# A nanobody against a thioredoxin domain-containing protein

The target is a thioredoxin domain-containing protein from Nocardioidaceae, or possibly one domain of it.

Target sequence: MSRPGLRGAFLTALLVASLTACTSDDGGGFDVRPPDVQVDTPELRRVKARIGMEDCEPGTGQPVEGGLPELTLPCLGGGPEVELSSLRGPLVINLWQAFCEPCRDEMPVLEEFHQQYADRVRIVGVDFNDVNPEGAMALAEETGATYPSVADPGGELMGESTFAVARRGLPAFVFVDADGVVVGQDSGGVESMDELKGLVAEHLGVDL

Starting nanobody (VHH): EVQLVESGGGLVQAGGSLRLSCVASGILLGDYFMAWYRQPPGNERDWVATIGRRYTFYADSVKGRFTVSRDNAKNTLYLQMNSLEPEDTATYYCWDWNRNIWGQGTLVTVSS

This is the structural model for those sequences.
């Protein structure tokens, strides 16, 4: 049932003449599978509750032109899954992961922003291409981050043009406006609240 | 102990080719994202290419001339550099994108 010719042709096997490896856009040419990483376990839920990390809030919007991809991601440490294309801004998406030292340095700034301005501009983290969810939760605890994060352990977002900034490394920001359109991308590594507010003003047009 | 060691740099004439290698020890490259960066003399490090599980990405300045690849059996990342130009002169660094581990670099000099 995988090929139309198999239903109606006795010679379908003869039509598969090429035994060369299929060309692949990923440059590797090997079988590509998502990692089998558990981001919602009883232990992770206990740590999440201890640190007070917020559960993810699913969006209610429909996919929009130039918006976030149609990709459903689990909530880090448990909670509702998020269909990214349903999210609406003003929104700062922050891509991070367990081994990212510059992420560690900026996360307290992001948490301060979250505490002061979440009613105006939300932060949603993405624990991106991270096979160490226990380490990710340890980093969130160390930095005091309570804003919610989704998990993308397979790095699926790397292929999306709206997340192209992540190809250069982490931390990274993606900015989403109230209509759900991705209006900017920037490398992360903010060192101050003034710098973060500057990026928000630049990309989202919101003065805080 | 985790290390990334680049090799294959050297002096080459414009229009020539080089293949850089980055051998990992203490970790398996596997499906982790890996990158090449370069630092031209007197300048900051510039991103060159990134390879992940399904994707490869290139800076505009090298697209079509450079190819990143990996051989997991040898735990090695490669950068094939073709049609080299004097502007490609730099120290090239292998970078473990996920773990934030840098190699020590290998010098490429492209003579005009």

All structures and outcomes here are computer predictions, with binding judged from a model's score for the interface. Residues are numbered sequentially along each chain, without an antibody numbering scheme.

The site spans target loops and helices. In the starting model, binder Phe33, Tyr55, Phe57 and Trp97 gather around the hydrophobic target Met158. Binder Trp47 lies against target Arg167 and Arg168, whose backbones form hydrogen bonds with binder Thr50 and Tyr37, respectively. In CDR3, binder Asn98 hydrogen-bonds to target Gln97 and Asn129.

Each step makes substitutions in the parent sequence, meaning the best binder so far, and is compared with it.

## CDR1 at the rim

Step 1 is Leu28→Ala, and the predicted effect is about neutral. Neither side chain holds a steady contact with the target, so shortening it probably costs little. The binder shifts and its Arg54 leaves target Val32. The parent sequence is kept.

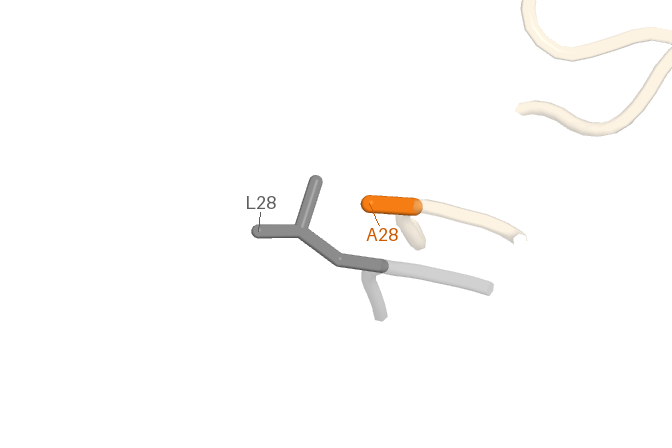
Leu28→Ala, with the old side chain gray and the new one orange; target residues, blue in close-ups, are too distant to appear here. Only one of the repeated predictions is pictured each time, with dashes for its possible hydrogen bonds; the text follows the consensus of the predictions, so the two can differ.

Step 2, Tyr32→Trp, leaves the modelled interaction about as strong as before. The tyrosine only grazes target Val131, whereas the larger indole rests against it in a shifted pose. That extra contact brings no clear advantage, and Tyr32 stays.

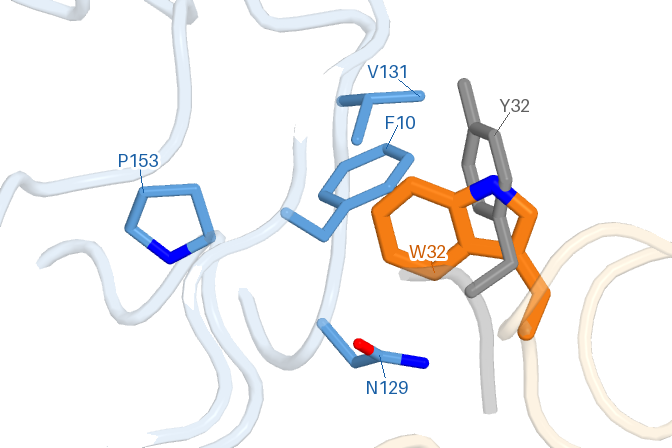
Tyr32→Trp with target Phe10, Asn129, Val131 and Pro153.

## CDR3 and the target loop around Phe99

With Asn100→Tyr in step 3, the modelled interaction gets stronger. The asparagine merely brushes target Phe99 and Glu101, while tyrosine lies against target Gln97, Phe99 and Cys100. Its broad ring plausibly covers this partly hydrophobic loop better than a small amide can.

The pose also adjusts. Binder Tyr32 meets target Pro34 and Pro35, and binder Phe33 meets target Gly155. Meanwhile, binder Arg54 leaves target Val32, and binder Trp97 loses its hydrogen bond to the backbone of target Ala166. Tyr100 is carried forward.

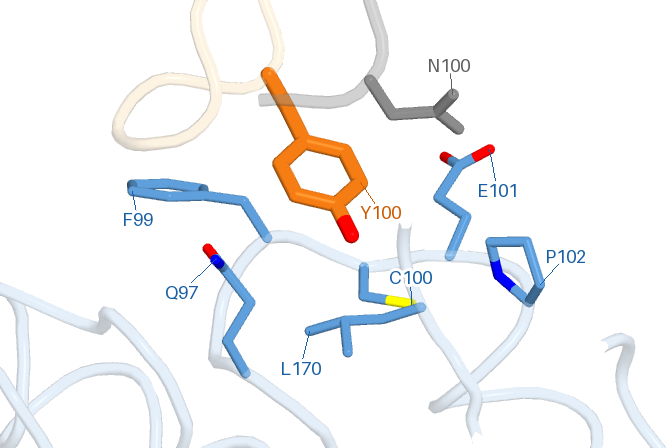
Asn100→Tyr with target Gln97, Phe99, Cys100 and Glu101.

## The base of CDR1

Step 4, Met34→Leu, is inferior by the score. Neither residue steadily touches the target, but nearby binder Tyr32 loses contact with target Pro34. Position 34 usually points into a nanobody's core, so a branched side chain may alter how CDR1 is supported. Met34 is retained.

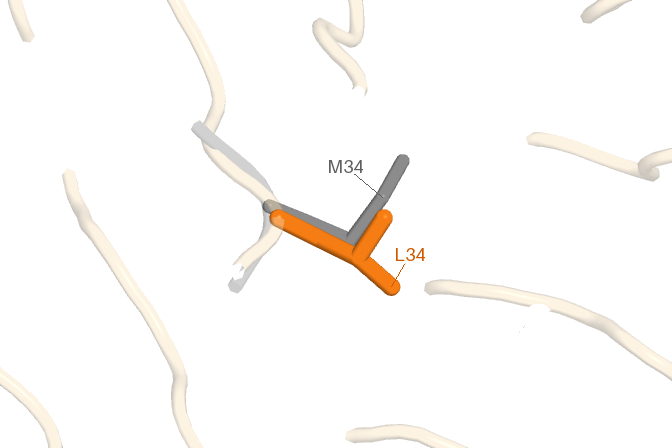
Met34→Leu, with no target residue near enough to draw.

## Binder position 100 and its surroundings

Step 5 tries Tyr100→Ile, and the predicted effect is strongly negative. Tyrosine lies along target Gln97, Phe99 and Cys100, but the isoleucine variant cannot be placed reliably. There are therefore no new contacts to interpret, and it is set aside.

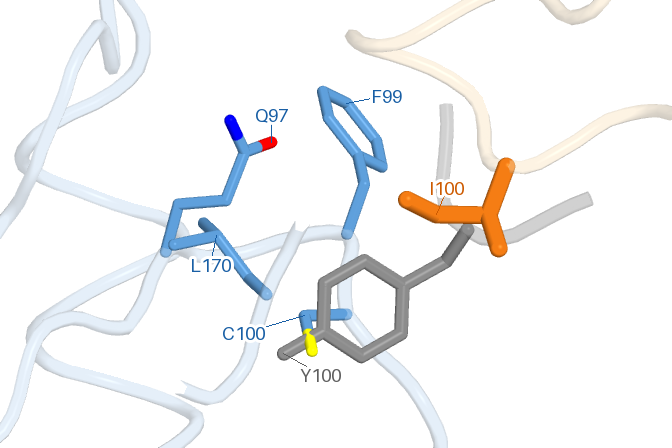
Tyr100→Ile with target Gln97, Phe99, Cys100 and Leu170.

Under Gly30→Pro/Tyr100→Val in step 6, the modelled interaction gets weaker. Proline loses glycine's faint touch on target Val32, and valine keeps none of tyrosine's contacts. In the shifted pose, binder Ile51 and Arg53 reach target Phe30 and Val32, while CDR1 gives up target Pro34, Pro35 and Gly155. The effects of the two substitutions cannot be separated, and neither is kept.

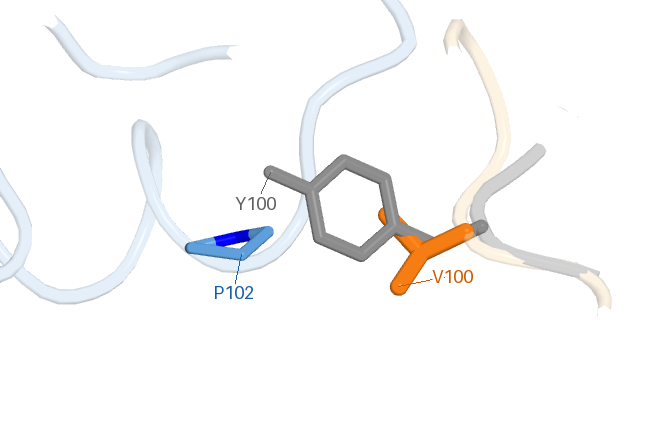
Tyr100→Val with target Pro102, the old binder overlaid on the new pose.

Step 7, Tyr100→Met, has a negative predicted effect. Flexible methionine reaches the same target residues as tyrosine, and binder Arg53 gains target Val32. However, binder Tyr32 leaves target Pro34, and binder Asn98 loses its hydrogen bond to the backbone of target Asn129. The rigid ring may help position its neighbours, and it stays.

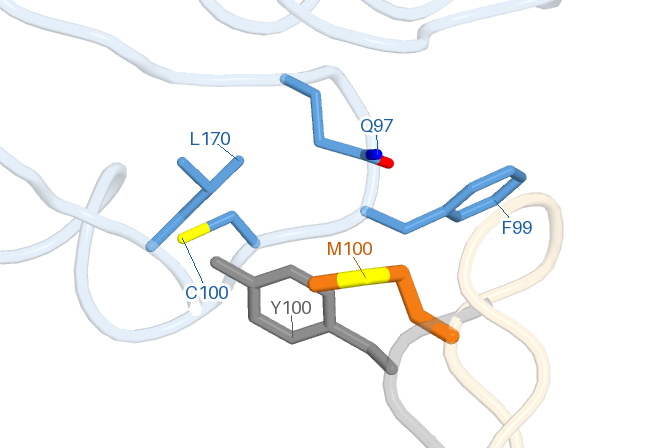
Tyr100→Met with target Gln97, Phe99, Cys100 and Leu170.

Step 8 brings Tyr100→Leu, which is far inferior by the score and is dropped. The parent's contacts with the target loop give way to a complex too uncertain to read. Alongside isoleucine and methionine, this suggests that hydrophobicity alone is insufficient here.

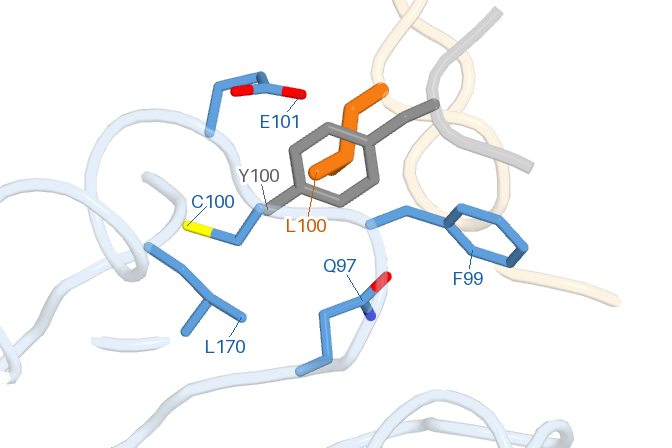
Tyr100→Leu with target Gln97, Phe99, Cys100 and Glu101.

In step 9, Tyr100→Gly weakens the modelled interaction. With no side chain, glycine has no lasting hold on the target loop. The binder moves, its Arg53 meeting target Val32 and its Tyr32 leaving target Pro34 and Pro35. Glycine costs less than isoleucine or leucine, so ill-fitting bulk may be more disruptive than a gap. The parent sequence is unchanged.

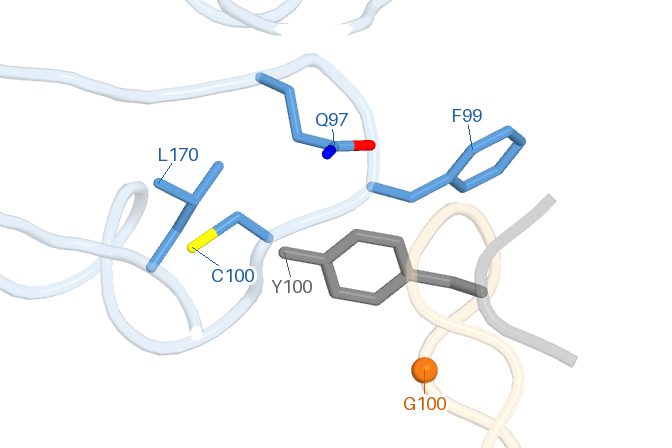
Tyr100→Gly with target Gln97, Phe99, Cys100 and Leu170.

## The patch around target Met158

For Trp97→Met in step 10, the predicted effect is positive. Tryptophan presses against target Phe128, Met158, Ala166, Gly169 and Leu170. Methionine lacks that close packing, but its backbone hydrogen-bonds to target Gln97. Elsewhere, binder Tyr32 loses target Pro35.

The contacts alone do not explain the gain. Perhaps the indole crowds this patch, and a slimmer, flexible chain lets CDR3 settle. Met97 joins the parent sequence.

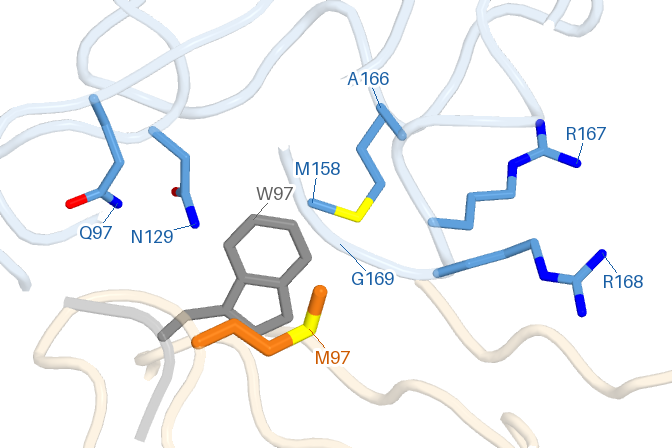
Trp97→Met with target Gln97, Asn129, Met158 and Ala166 through Gly169.

Step 11 is Phe33→Lys, and the modelled interaction gets much weaker. Phenylalanine rests on target Asn129 and Met158, whereas the lysine variant finds no dependable placement. Burying a charge beside methionine, where a nonpolar ring sat, is a likely cost. Phe33 remains.

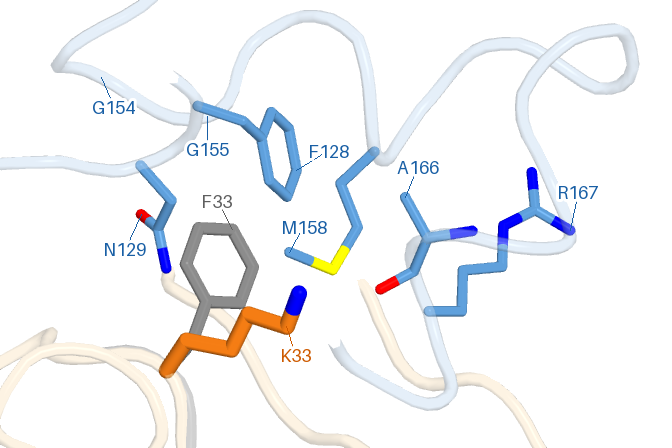
Phe33→Lys overlaid on the earlier design's pose, with target Phe128, Asn129, Gly155 and Met158.

## CDR3 along target Gln97 and Asn129

Step 12, Tyr100→Asn, is far inferior by the score. The restored asparagine only skims target Phe99, leaving the ring's packing unreplaced. As the pose shifts, binder Trp47 loses its packing and hydrogen bond with target Arg167, and binder Met97 loses its backbone bond to target Gln97. Tyr100 appears to steady the wider interface and is kept.

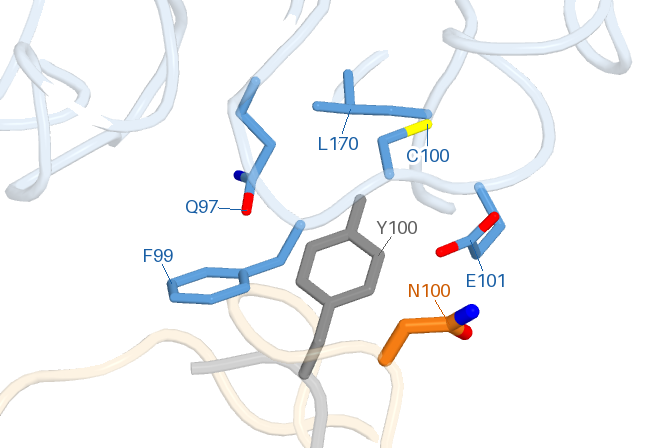
Tyr100→Asn with target Gln97, Phe99, Cys100 and Glu101.

Step 13 combines Arg53→Gln/Asn98→Thr, and the modelled interaction gets much stronger. In CDR2, arginine's marginal contact with target Asp31 gives way to a glutamine with no steady partner. Binder Asn98 hydrogen-bonds to both the side chain and backbone of target Asn129. Threonine keeps the side-chain bond, nestles against target Asn129 and Val131, and bonds through its own backbone to target Gln97.

Elsewhere, binder Phe33 leaves target Asn129, and the hydrogen bonds from binder Trp47 to target Arg167 and from binder Met97 to target Gln97 disappear. Threonine's hydroxyl and methyl groups seem suited to this mixed polar and nonpolar spot, but neither substitution is tested alone. Both are carried forward.

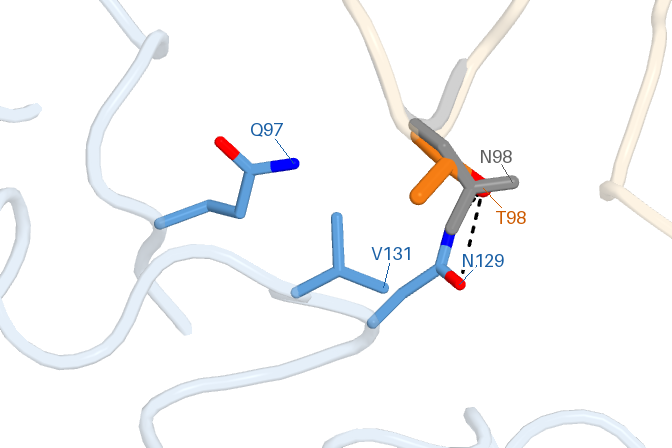
Asn98→Thr with target Gln97, Asn129 and Val131.

## Across CDR1 and CDR3

For Tyr32→Arg/Tyr100→Ile in step 14, the predicted effect is strongly negative. The binder adopts a different pose: its residue 32 moves from target Pro34 to Phe99, and its residue 100 trades target Gln97, Phe99 and Cys100 for Pro102. Isoleucine is already costly alone in step 5, so arginine's share is unclear. Both tyrosines stay.

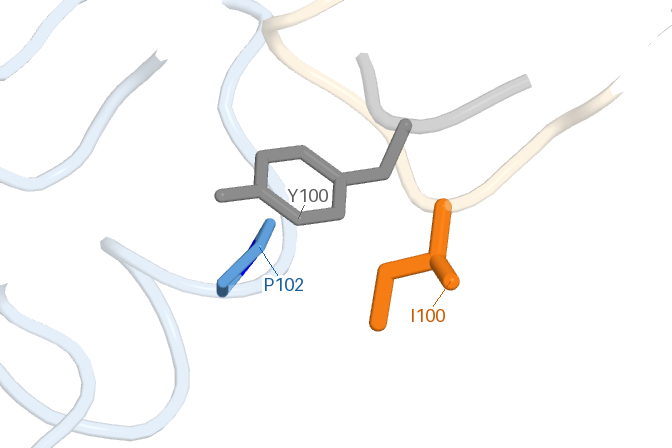
Tyr100→Ile with target Pro102, the old binder overlaid on the new pose.

Step 15, Met97→Trp, makes the modelled interaction much weaker. Methionine lightly touches target Gln97, Asn129 and Ala166 through Gly169. Tryptophan sits firmly against target Phe128, Met158, Gly169 and Leu170, while binder Trp95 loses its contact with target Gly169. This fits the crowding inferred in step 10, and Met97 is retained.

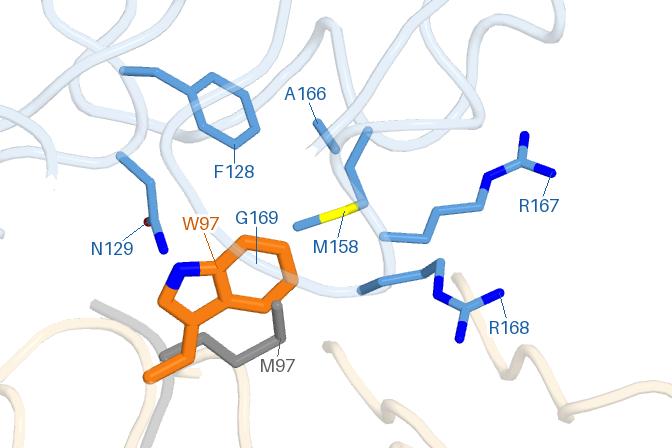
Met97→Trp with target Phe128, Met158, Gly169 and neighbouring residues.

## The whole interface

The best design comes from step 13 and carries Arg53→Gln/Trp97→Met/Asn98→Thr/Asn100→Tyr. It is far superior to the start by the score, and its interface is predicted with confidence.

Final sequence: EVQLVESGGGLVQAGGSLRLSCVASGILLGDYFMAWYRQPPGNERDWVATIGQRYTFYADSVKGRFTVSRDNAKNTLYLQMNSLEPEDTATYYCWDMTRYIWGQGTLVTVSS

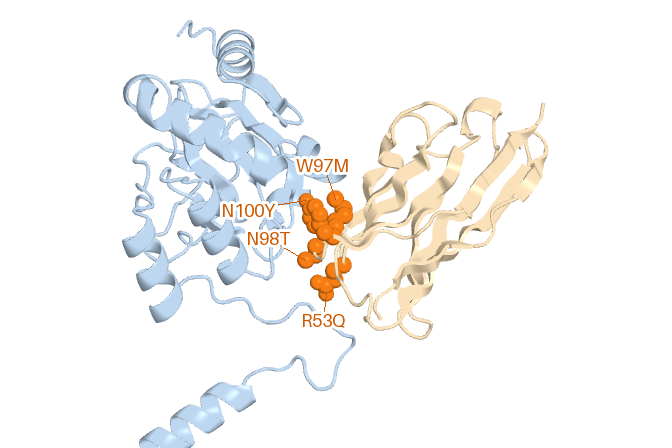
The final complex, with the target pale blue, the binder pale orange and side chains that differ from the start as orange spheres.

The predictions favor tyrosine at binder position 100, spread over target Gln97, Phe99 and Cys100, and flexible methionine at binder position 97. They also favor Gln53 and Thr98 as a pair, with the small polar threonine beside target Asn129 and Val131.

Around these, binder Phe33 and Phe57 present aromatic rings to target Met158, and binder Tyr55 covers target Gly159. Binder Tyr37, Trp47, Thr50 and Trp95 engage target Arg167 through Gly169 by packing and by hydrogen bonds to the backbone. At the rim, binder Leu28 and Asp31 meet target Val32, and binder Tyr32 rests on target Pro34. Most of these surrounding positions are never varied, so their preferences are inferred from contacts alone.

In the binder, the predictions argue against lysine at 33, leucine at 34, tryptophan at 97, and aliphatic or small replacements for Tyr100. They favor a side chain whose shape suits its place, even over a larger one that touches more of the target.